Student: A tryptophan in a loop stands out among the mostly helical residues of this site. The target is cytidylate kinase from the DPANN group: MYDKTIIIFGFSGSGKSTSANEVGKTLKLRVVHPSSILRNIIEKKEVDTKHTTHNEGFWESREGMKMFMDRLNEKVPPDVISDRIILREAEKGNVVIDSWSLPWIARKGIKIYLKADITTRAKRVAARDGISYESALNAVRIKDKETRRLFKKVYGFDIKMDLKVFDSIISTDGKSRKEVIGEIINVIGINKVSGKSHTL

The starting binder is a nanobody, numbered sequentially along its chain: QVQLVETGGGLVQAGGSLRLSCAASGNTFTFKYMGWFRQAPGKQRELVAAISNGGITDYADSVKGRFTISRDNTKGSVYLQMNSLKPEDTAVYYCAAVEISDGGAALNYWGRGTQVTVSS

The predicted pose of the binder on its target:
Amino acid sequence: MYDKTIIIFGFSGSGKSTSANEVGKTLKLRVVHPSSILRNIIEKKEVDTKHTTHNEGFWESREGMKMFMDRLNEKVPPDVISDRIILREAEKGNVVIDSWSLPWIARKGIKIYLKADITTRAKRVAARDGISYESALNAVRIKDKETRRLFKKVYGFDIKMDLKVFDSIISTDGKSRKEVIGEIINVIGINKVSGKSHTL
Amino acid sequence: QVQLVETGGGLVQAGGSLRLSCAASGNTFTFKYMGWFRQAPGKQRELVAAISNGGITDYADSVKGRFTISRDNTKGSVYLQMNSLKPEDTAVYYCAAVEISDGGAALNYWGRGTQVTVSS
């Protein structure tokens, strides 16, 4: 039984949310997606700490859009509050979390970077969104740059350059989902065997 | 480096029409959500209309049937067609855009606003 926190990071098109779901299913761990936490905060509900399923479809609905947009100009953005709650979930253990910020702000966890070349990510985004490769490449480039700026401004770290926090960097280029999940699970097993719980 | 720029504001008589436009400079990707807010003097800024990248729309009750939001995903532009304008529609109108990443990070952008004044 794992008493561990697994943190999966990756840029857009890296497959981190899918990988988090599959790792959680395979290892029988809770899965926490930041969007699920954000929904609970916006609805002013008590956070469901037993949440194990990503609710991605909600943000595609009119209700999700209205909820997010109604709160957009609040003094403290929901994203910042969400980070505090996600940190608390990470401290509880037995969880997989797909997060942009958590590798740098969490004190515990096996931190895995799912790396993919920008051309690979653009191809995946183009297929996912039904747009040209050239449009997807440009979109991914701008989104990476803007997200990097946001995190440097808000948190003070560089999500592209400050990579020492990661226990493993796994390339997803040319790999199946099954292969990537197998590598993630192997990293988790290596860290368990390498004696992170061993004091002598 | 991503900037939103509103155009199309101005002075119009009650019952008239205006079309607001907002374009994202330095950006060619598709925002998850785009929308229009307005702020009347002495009031809080409020959501007027929103539209998703898939074309799902929502409107404030006070503008339903009079205002129509639309967007051009290839241009990164959003529009607000405002018909049957009333003096109470007088406000500064702000364009907003949101990109929500897989990990919950949100990139939020605001325009500087454009004045709409509806005279009696």

Tutor: All the structures and binding effects we discuss come from computation, not measurement.

Student: What does Leu107 to Asn do in the binder's CDR3?

Tutor: The candidate is predicted to bind worse, so the starting design stays the baseline. Leucine packs against the target's Glu146 and Leu150. Asparagine keeps Glu146 and hydrogen-bonds to Thr147, but loses Leu150. The polar bond apparently cannot replace that hydrophobic contact.

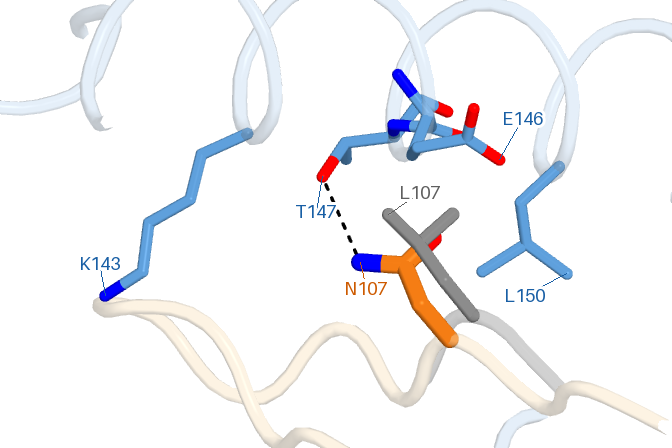
Leu107 to Asn near Glu146, Thr147 and Leu150, with the old side chain gray, the new one orange and target residues blue. These views use one predicted model apiece and draw its polar contacts as dashes; the text follows the consensus of the predictions, so the two can differ.

Student: And Ile100 to Met, in the same loop?

Tutor: It is predicted to bind better and becomes the baseline. Isoleucine rests on the target's Phe68, while methionine reaches Trp59 as well. A longer, flexible side chain probably fits between these aromatic rings more easily.

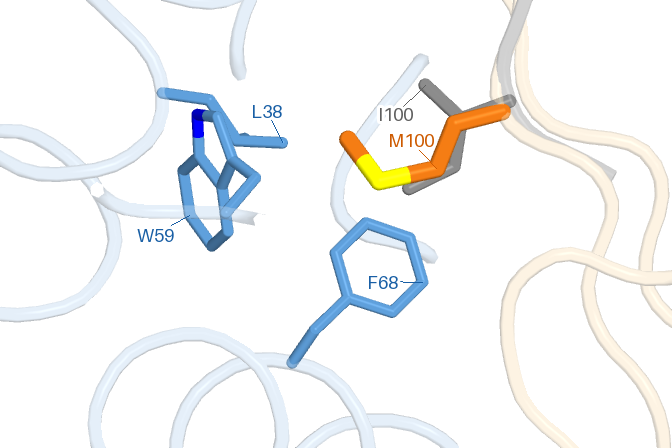
Ile100 to Met beside the target's Leu38, Trp59 and Phe68.

Student: What about Gly103 to Asp, also in CDR3?

Tutor: Predicted binding is worse, and the edit is dropped. Glycine makes a backbone-to-backbone hydrogen bond with the target's loop tryptophan, Trp100. Aspartate only leans against that residue, and the binder's Ala105 loses the target's Phe151. Adding a side chain may disturb this close approach.

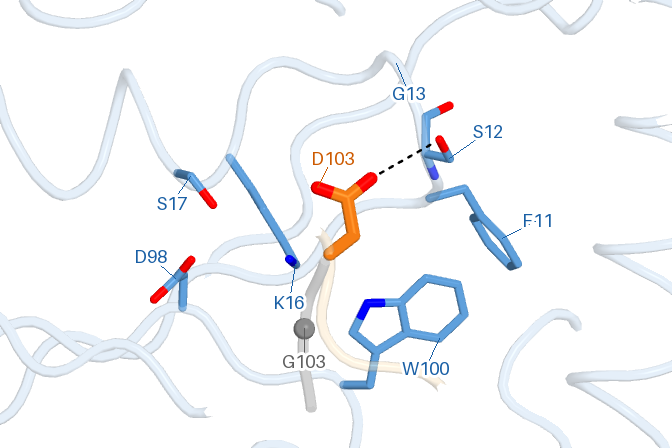
Gly103 to Asp near the target's Ser12, Lys16 and Trp100.

Student: How does Val98 to Phe fare, at the start of CDR3?

Tutor: It is predicted to bind far worse and is set aside. Valine sits against the target's Phe68 and Leu72. The ring may be too bulky there, but the candidate has no reliable pose in which to check that.

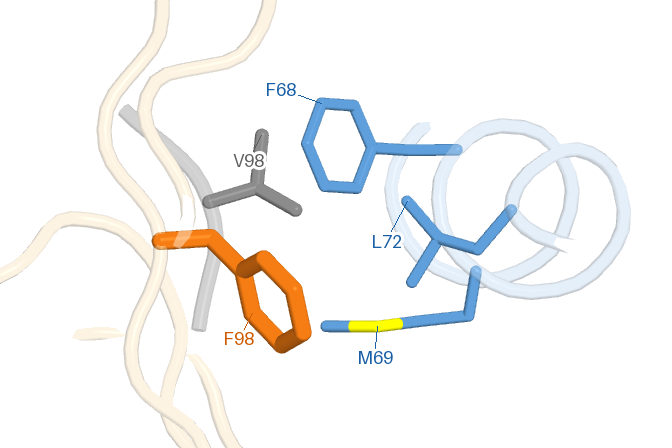
Val98 to Phe with the target's Phe68, Met69 and Leu72.

Student: Suppose Tyr33 to Thr in CDR1 comes with Asp102 to Ile in CDR3?

Tutor: That pair is predicted to bind far worse, so neither stays. Tyr33 hydrogen-bonds to the backbone of the target's Trp59 and lies against Met65, Phe68 and Met69, while Asp102 forms a salt bridge with Lys16. Threonine is much shorter and isoleucine uncharged, but the new pose is uncertain and neither edit can be singled out.

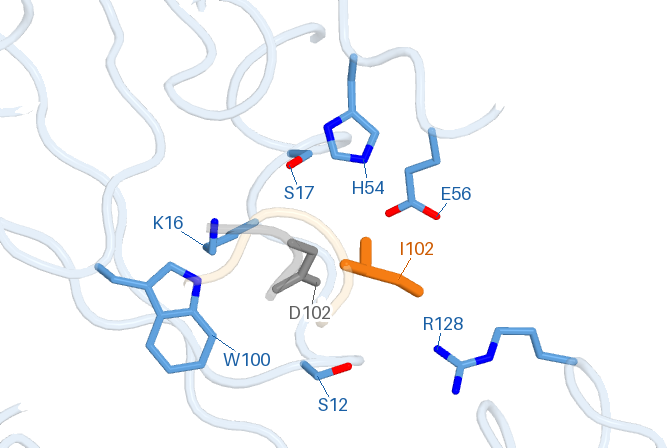
Asp102 to Ile near the target's Ser12, Lys16 and Trp100.

Student: What happens with Thr28 to Ala in CDR1?

Tutor: Predicted binding is about the same, and the baseline keeps threonine. It only grazes the target's Asn138 and Ile142, whereas alanine settles against Asn138 and Ala139. These peripheral contacts seem to matter little.

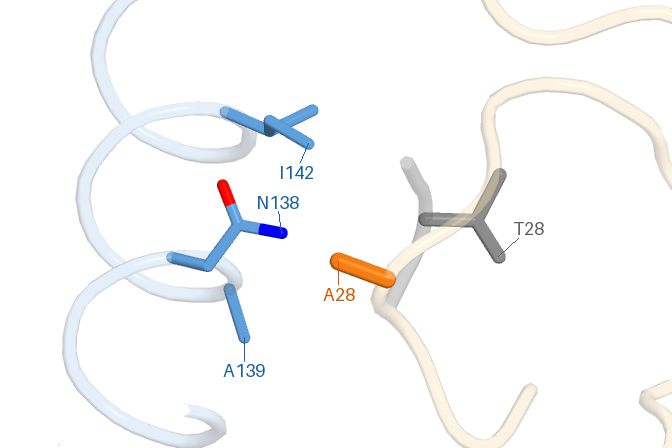
Thr28 to Ala by the target's Asn138, Ala139 and Ile142.

Student: And Ser52 to Tyr in CDR2, with Glu99 to Asp in CDR3?

Tutor: Together they are predicted to bind far worse and are discarded. Serine just brushes the target's Met65, tyrosine meets Glu60, and aspartate preserves glutamate's salt bridge with Lys143. Elsewhere, the binder's Val2 loses Glu146, Tyr109 loses its hydrogen bond to that residue, and Arg45 loses Asn73. The binder may have shifted, through either edit or both.

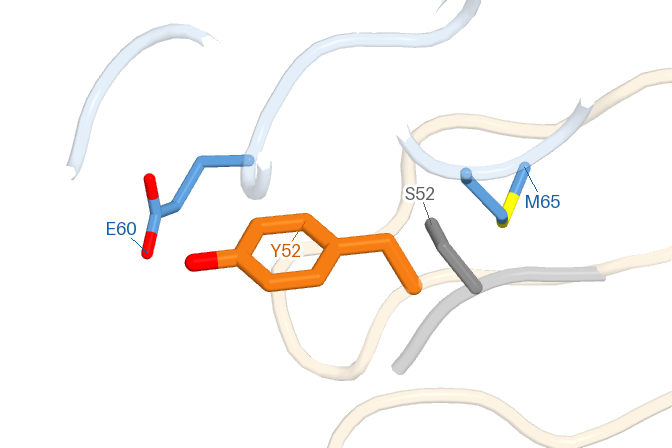
Ser52 to Tyr near the target's Glu60 and Met65.

Student: What does Ser101 to Pro do in CDR3?

Tutor: This one is predicted to bind worse, so serine remains. Its hydrogen bond to the target's Trp100 gives way to a faint contact between proline and Lys143. Proline cannot donate a hydrogen bond and restricts the backbone, either of which could hurt.

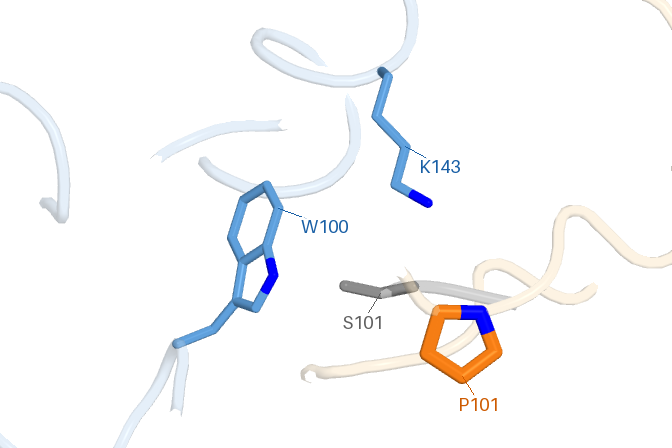
Ser101 to Pro with the target's Trp100 and Lys143.

Student: Back at binder position 107, what about Leu107 to Phe?

Tutor: The prediction is far worse binding, and leucine stays. Phenylalanine retains the target's Thr147 and Leu150 but gives up Glu146, and framework residues Phe37 and Arg45 lose Asn73. Since asparagine also falls short, this spot seems to need the right shape as well as hydrophobicity.

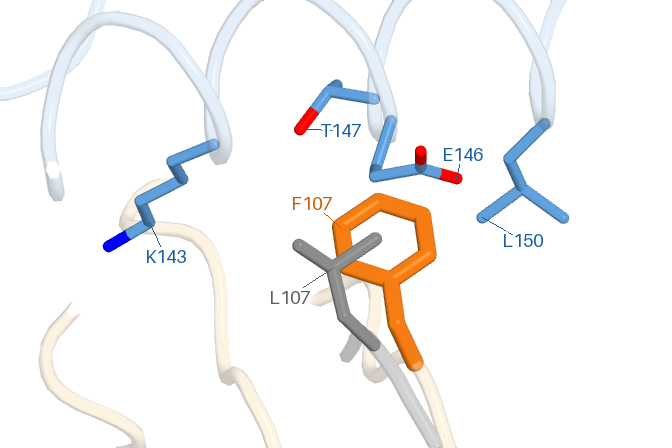
Leu107 to Phe beside the target's Glu146, Thr147 and Leu150.

Student: What if Tyr33 to Thr is paired with its CDR1 neighbour, Met34 to Trp?

Tutor: The candidate is predicted to bind far worse and is not kept. Met34 hardly reaches the target's Met69, so a bulky tryptophan might act by disturbing the nanobody's own core. Losing Tyr33's ring and hydrogen bond is another possibility. With no dependable pose, both remain guesses.

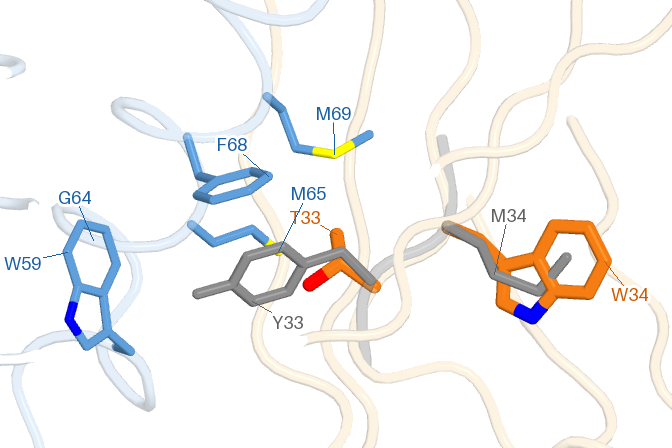
Tyr33 to Thr and Met34 to Trp, laid onto the earlier design's pose, near the target's Trp59, Met65, Phe68 and Met69.

Student: And Tyr33 to Val with Gly103 to Ala?

Tutor: These are predicted to bind far worse, leaving the baseline unchanged. Valine still touches the target's Met65, Phe68 and Met69, but cannot hydrogen-bond to Trp59. Alanine contacts Trp100 and Phe151 without glycine's backbone bond. Two hydrogen bonds disappear together, so their costs cannot be separated.

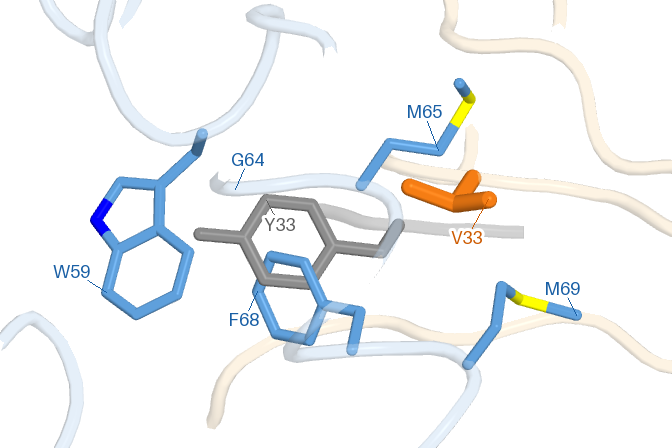
Tyr33 to Val with the target's Trp59, Met65, Phe68 and Met69.

Student: How about Tyr109 to Arg, at the end of CDR3?

Tutor: Little changes in predicted binding, and tyrosine is retained. Its packing and hydrogen bond with the target's Glu146 go, and arginine lands near the like-charged Lys153. Meanwhile, the binder's Glu99 gains a salt bridge with Arg149 and a contact with Leu150, which may compensate.

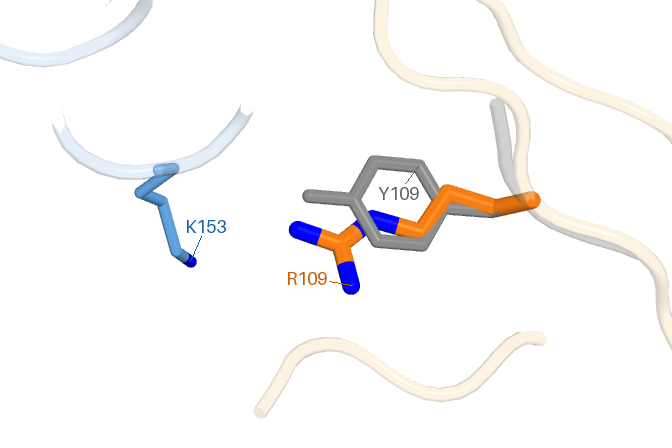
Tyr109 to Arg near the target's Lys153, with the old binder laid onto the new pose.

Student: What do Asp102 to Gly and Ala105 to Trp do together in CDR3?

Tutor: They are predicted to bind better, and both enter the baseline. Position 102 trades its salt bridge with the target's Lys16 for a backbone hydrogen bond to Trp100. Ala105 touches only Phe151, whereas tryptophan also reaches Asp79, Val80, Trp100, Leu150, Val154 and Tyr155, and hydrogen-bonds to Asp83. Filling that pocket plausibly helps, though glycine may share the credit.

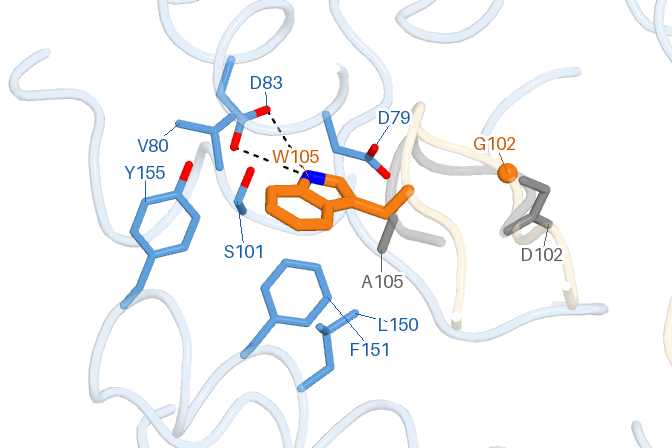
Ala105 to Trp and Asp102 to Gly, with the target's Asp79, Asp83, Leu150, Phe151 and Tyr155.

Student: And Ser101 to Leu on that baseline?

Tutor: Far better binding is predicted, so leucine is carried forward. Serine here simply rests against the target's Trp100. Leucine keeps that contact, adds Thr147 and hydrogen-bonds to Trp100 through its backbone. It probably buries more nonpolar surface while leaving free the backbone that proline constrains.

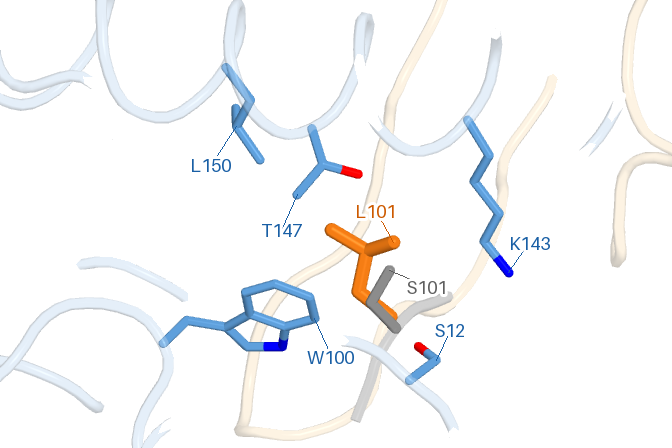
Ser101 to Leu near the target's Trp100, Lys143 and Thr147.

Student: What about Trp105 to Tyr?

Tutor: Tyrosine is predicted to bind worse, and tryptophan stays. The smaller ring hydrogen-bonds to the target's Asp83, Ser101 and Tyr155, but loses Leu150 and Val154. The binder's Ala106 also loses its backbone bond to Asp79. Filling the pocket seems worth more than extra polar bonds.

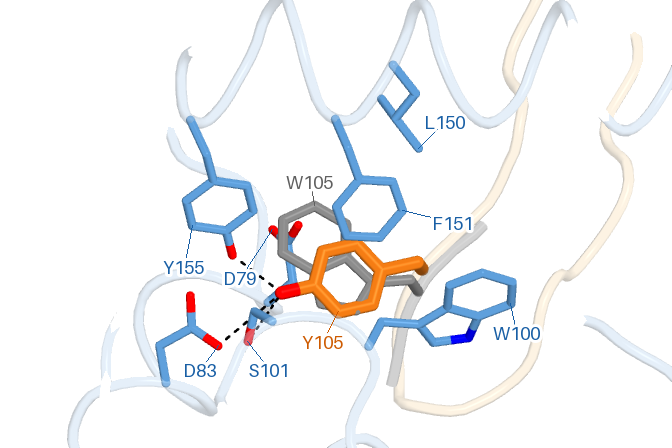
Trp105 to Tyr among the target's Asp83, Ser101, Leu150 and Tyr155.

Student: And Ala50 to Val in CDR2, with Glu99 to Asp?

Tutor: The pair is predicted to bind about as well as the baseline, which stands. Valine adds the target's Met69 to alanine's contact with Met65. Aspartate packs less against Lys143 but holds the salt bridge. Its tolerance here casts suspicion on Tyr52 in the earlier pairing, although the baselines differ.

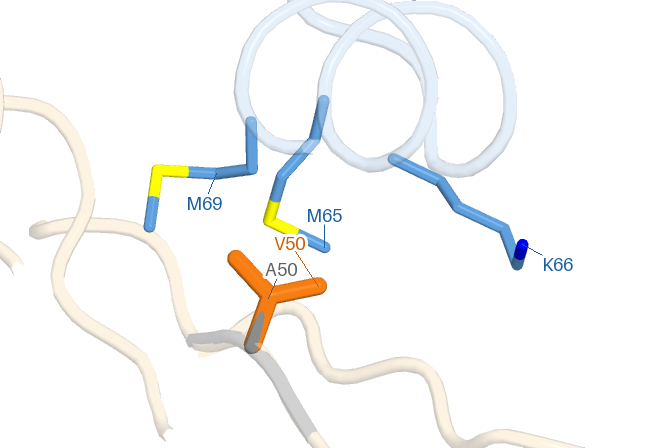
Ala50 to Val beside the target's Met65, Lys66 and Met69.

Student: What about Asn27 to Gly in CDR1, with Leu107 to Ile?

Tutor: This candidate is predicted to bind far worse and is dropped. Glycine loses asparagine's light touch on the target's Ile142. Isoleucine loses Glu146 and only skims Leu150. Its branch near the backbone may fit poorly, consistent with the other replacements of Leu107, but glycine could also loosen CDR1.

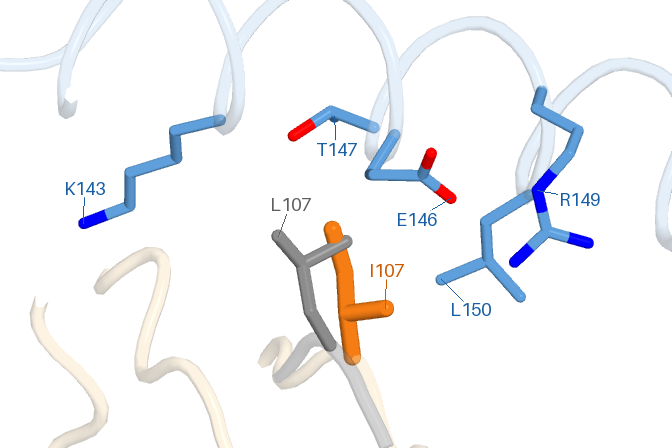
Leu107 to Ile near the target's Glu146, Thr147 and Leu150.

Student: Which design is best overall?

Tutor: The one combining Ile100 to Met, Ser101 to Leu, Asp102 to Gly and Ala105 to Trp. It is predicted to bind far better than the start, with a confidently modelled interface: QVQLVETGGGLVQAGGSLRLSCAASGNTFTFKYMGWFRQAPGKQRELVAAISNGGITDYADSVKGRFTISRDNTKGSVYLQMNSLKPEDTAVYYCAAVEMLGGGWALNYWGRGTQVTVSS

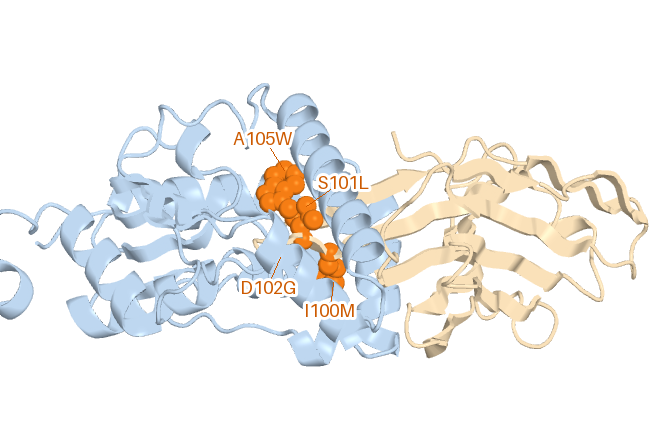
The final complex, with the target pale blue, the binder pale orange and side chains that differ from the start as orange spheres.

Student: So what does this target want from a binder?

Tutor: The predictions favor well-fitted hydrophobic side chains in CDR3. That means methionine at 100 against the target's Trp59 and Phe68, leucine at 101 against Trp100 and Thr147, tryptophan at 105 between Asp83 and Phe151, and leucine at 107 on Leu150. Glycines at 102 and 103 appear to suit the close approach to the target's Trp100.

They also favor keeping compact Val98, an acidic residue at 99 facing Lys143, and Tyr33, although that tyrosine is only ever replaced alongside another edit. Binder positions 28, 50 and 109 look more tolerant. They argue against a bulky ring at 98 or 107, proline at 101, aspartate at 103, and trading hydrophobic packing for polar bonds at 105 or 107.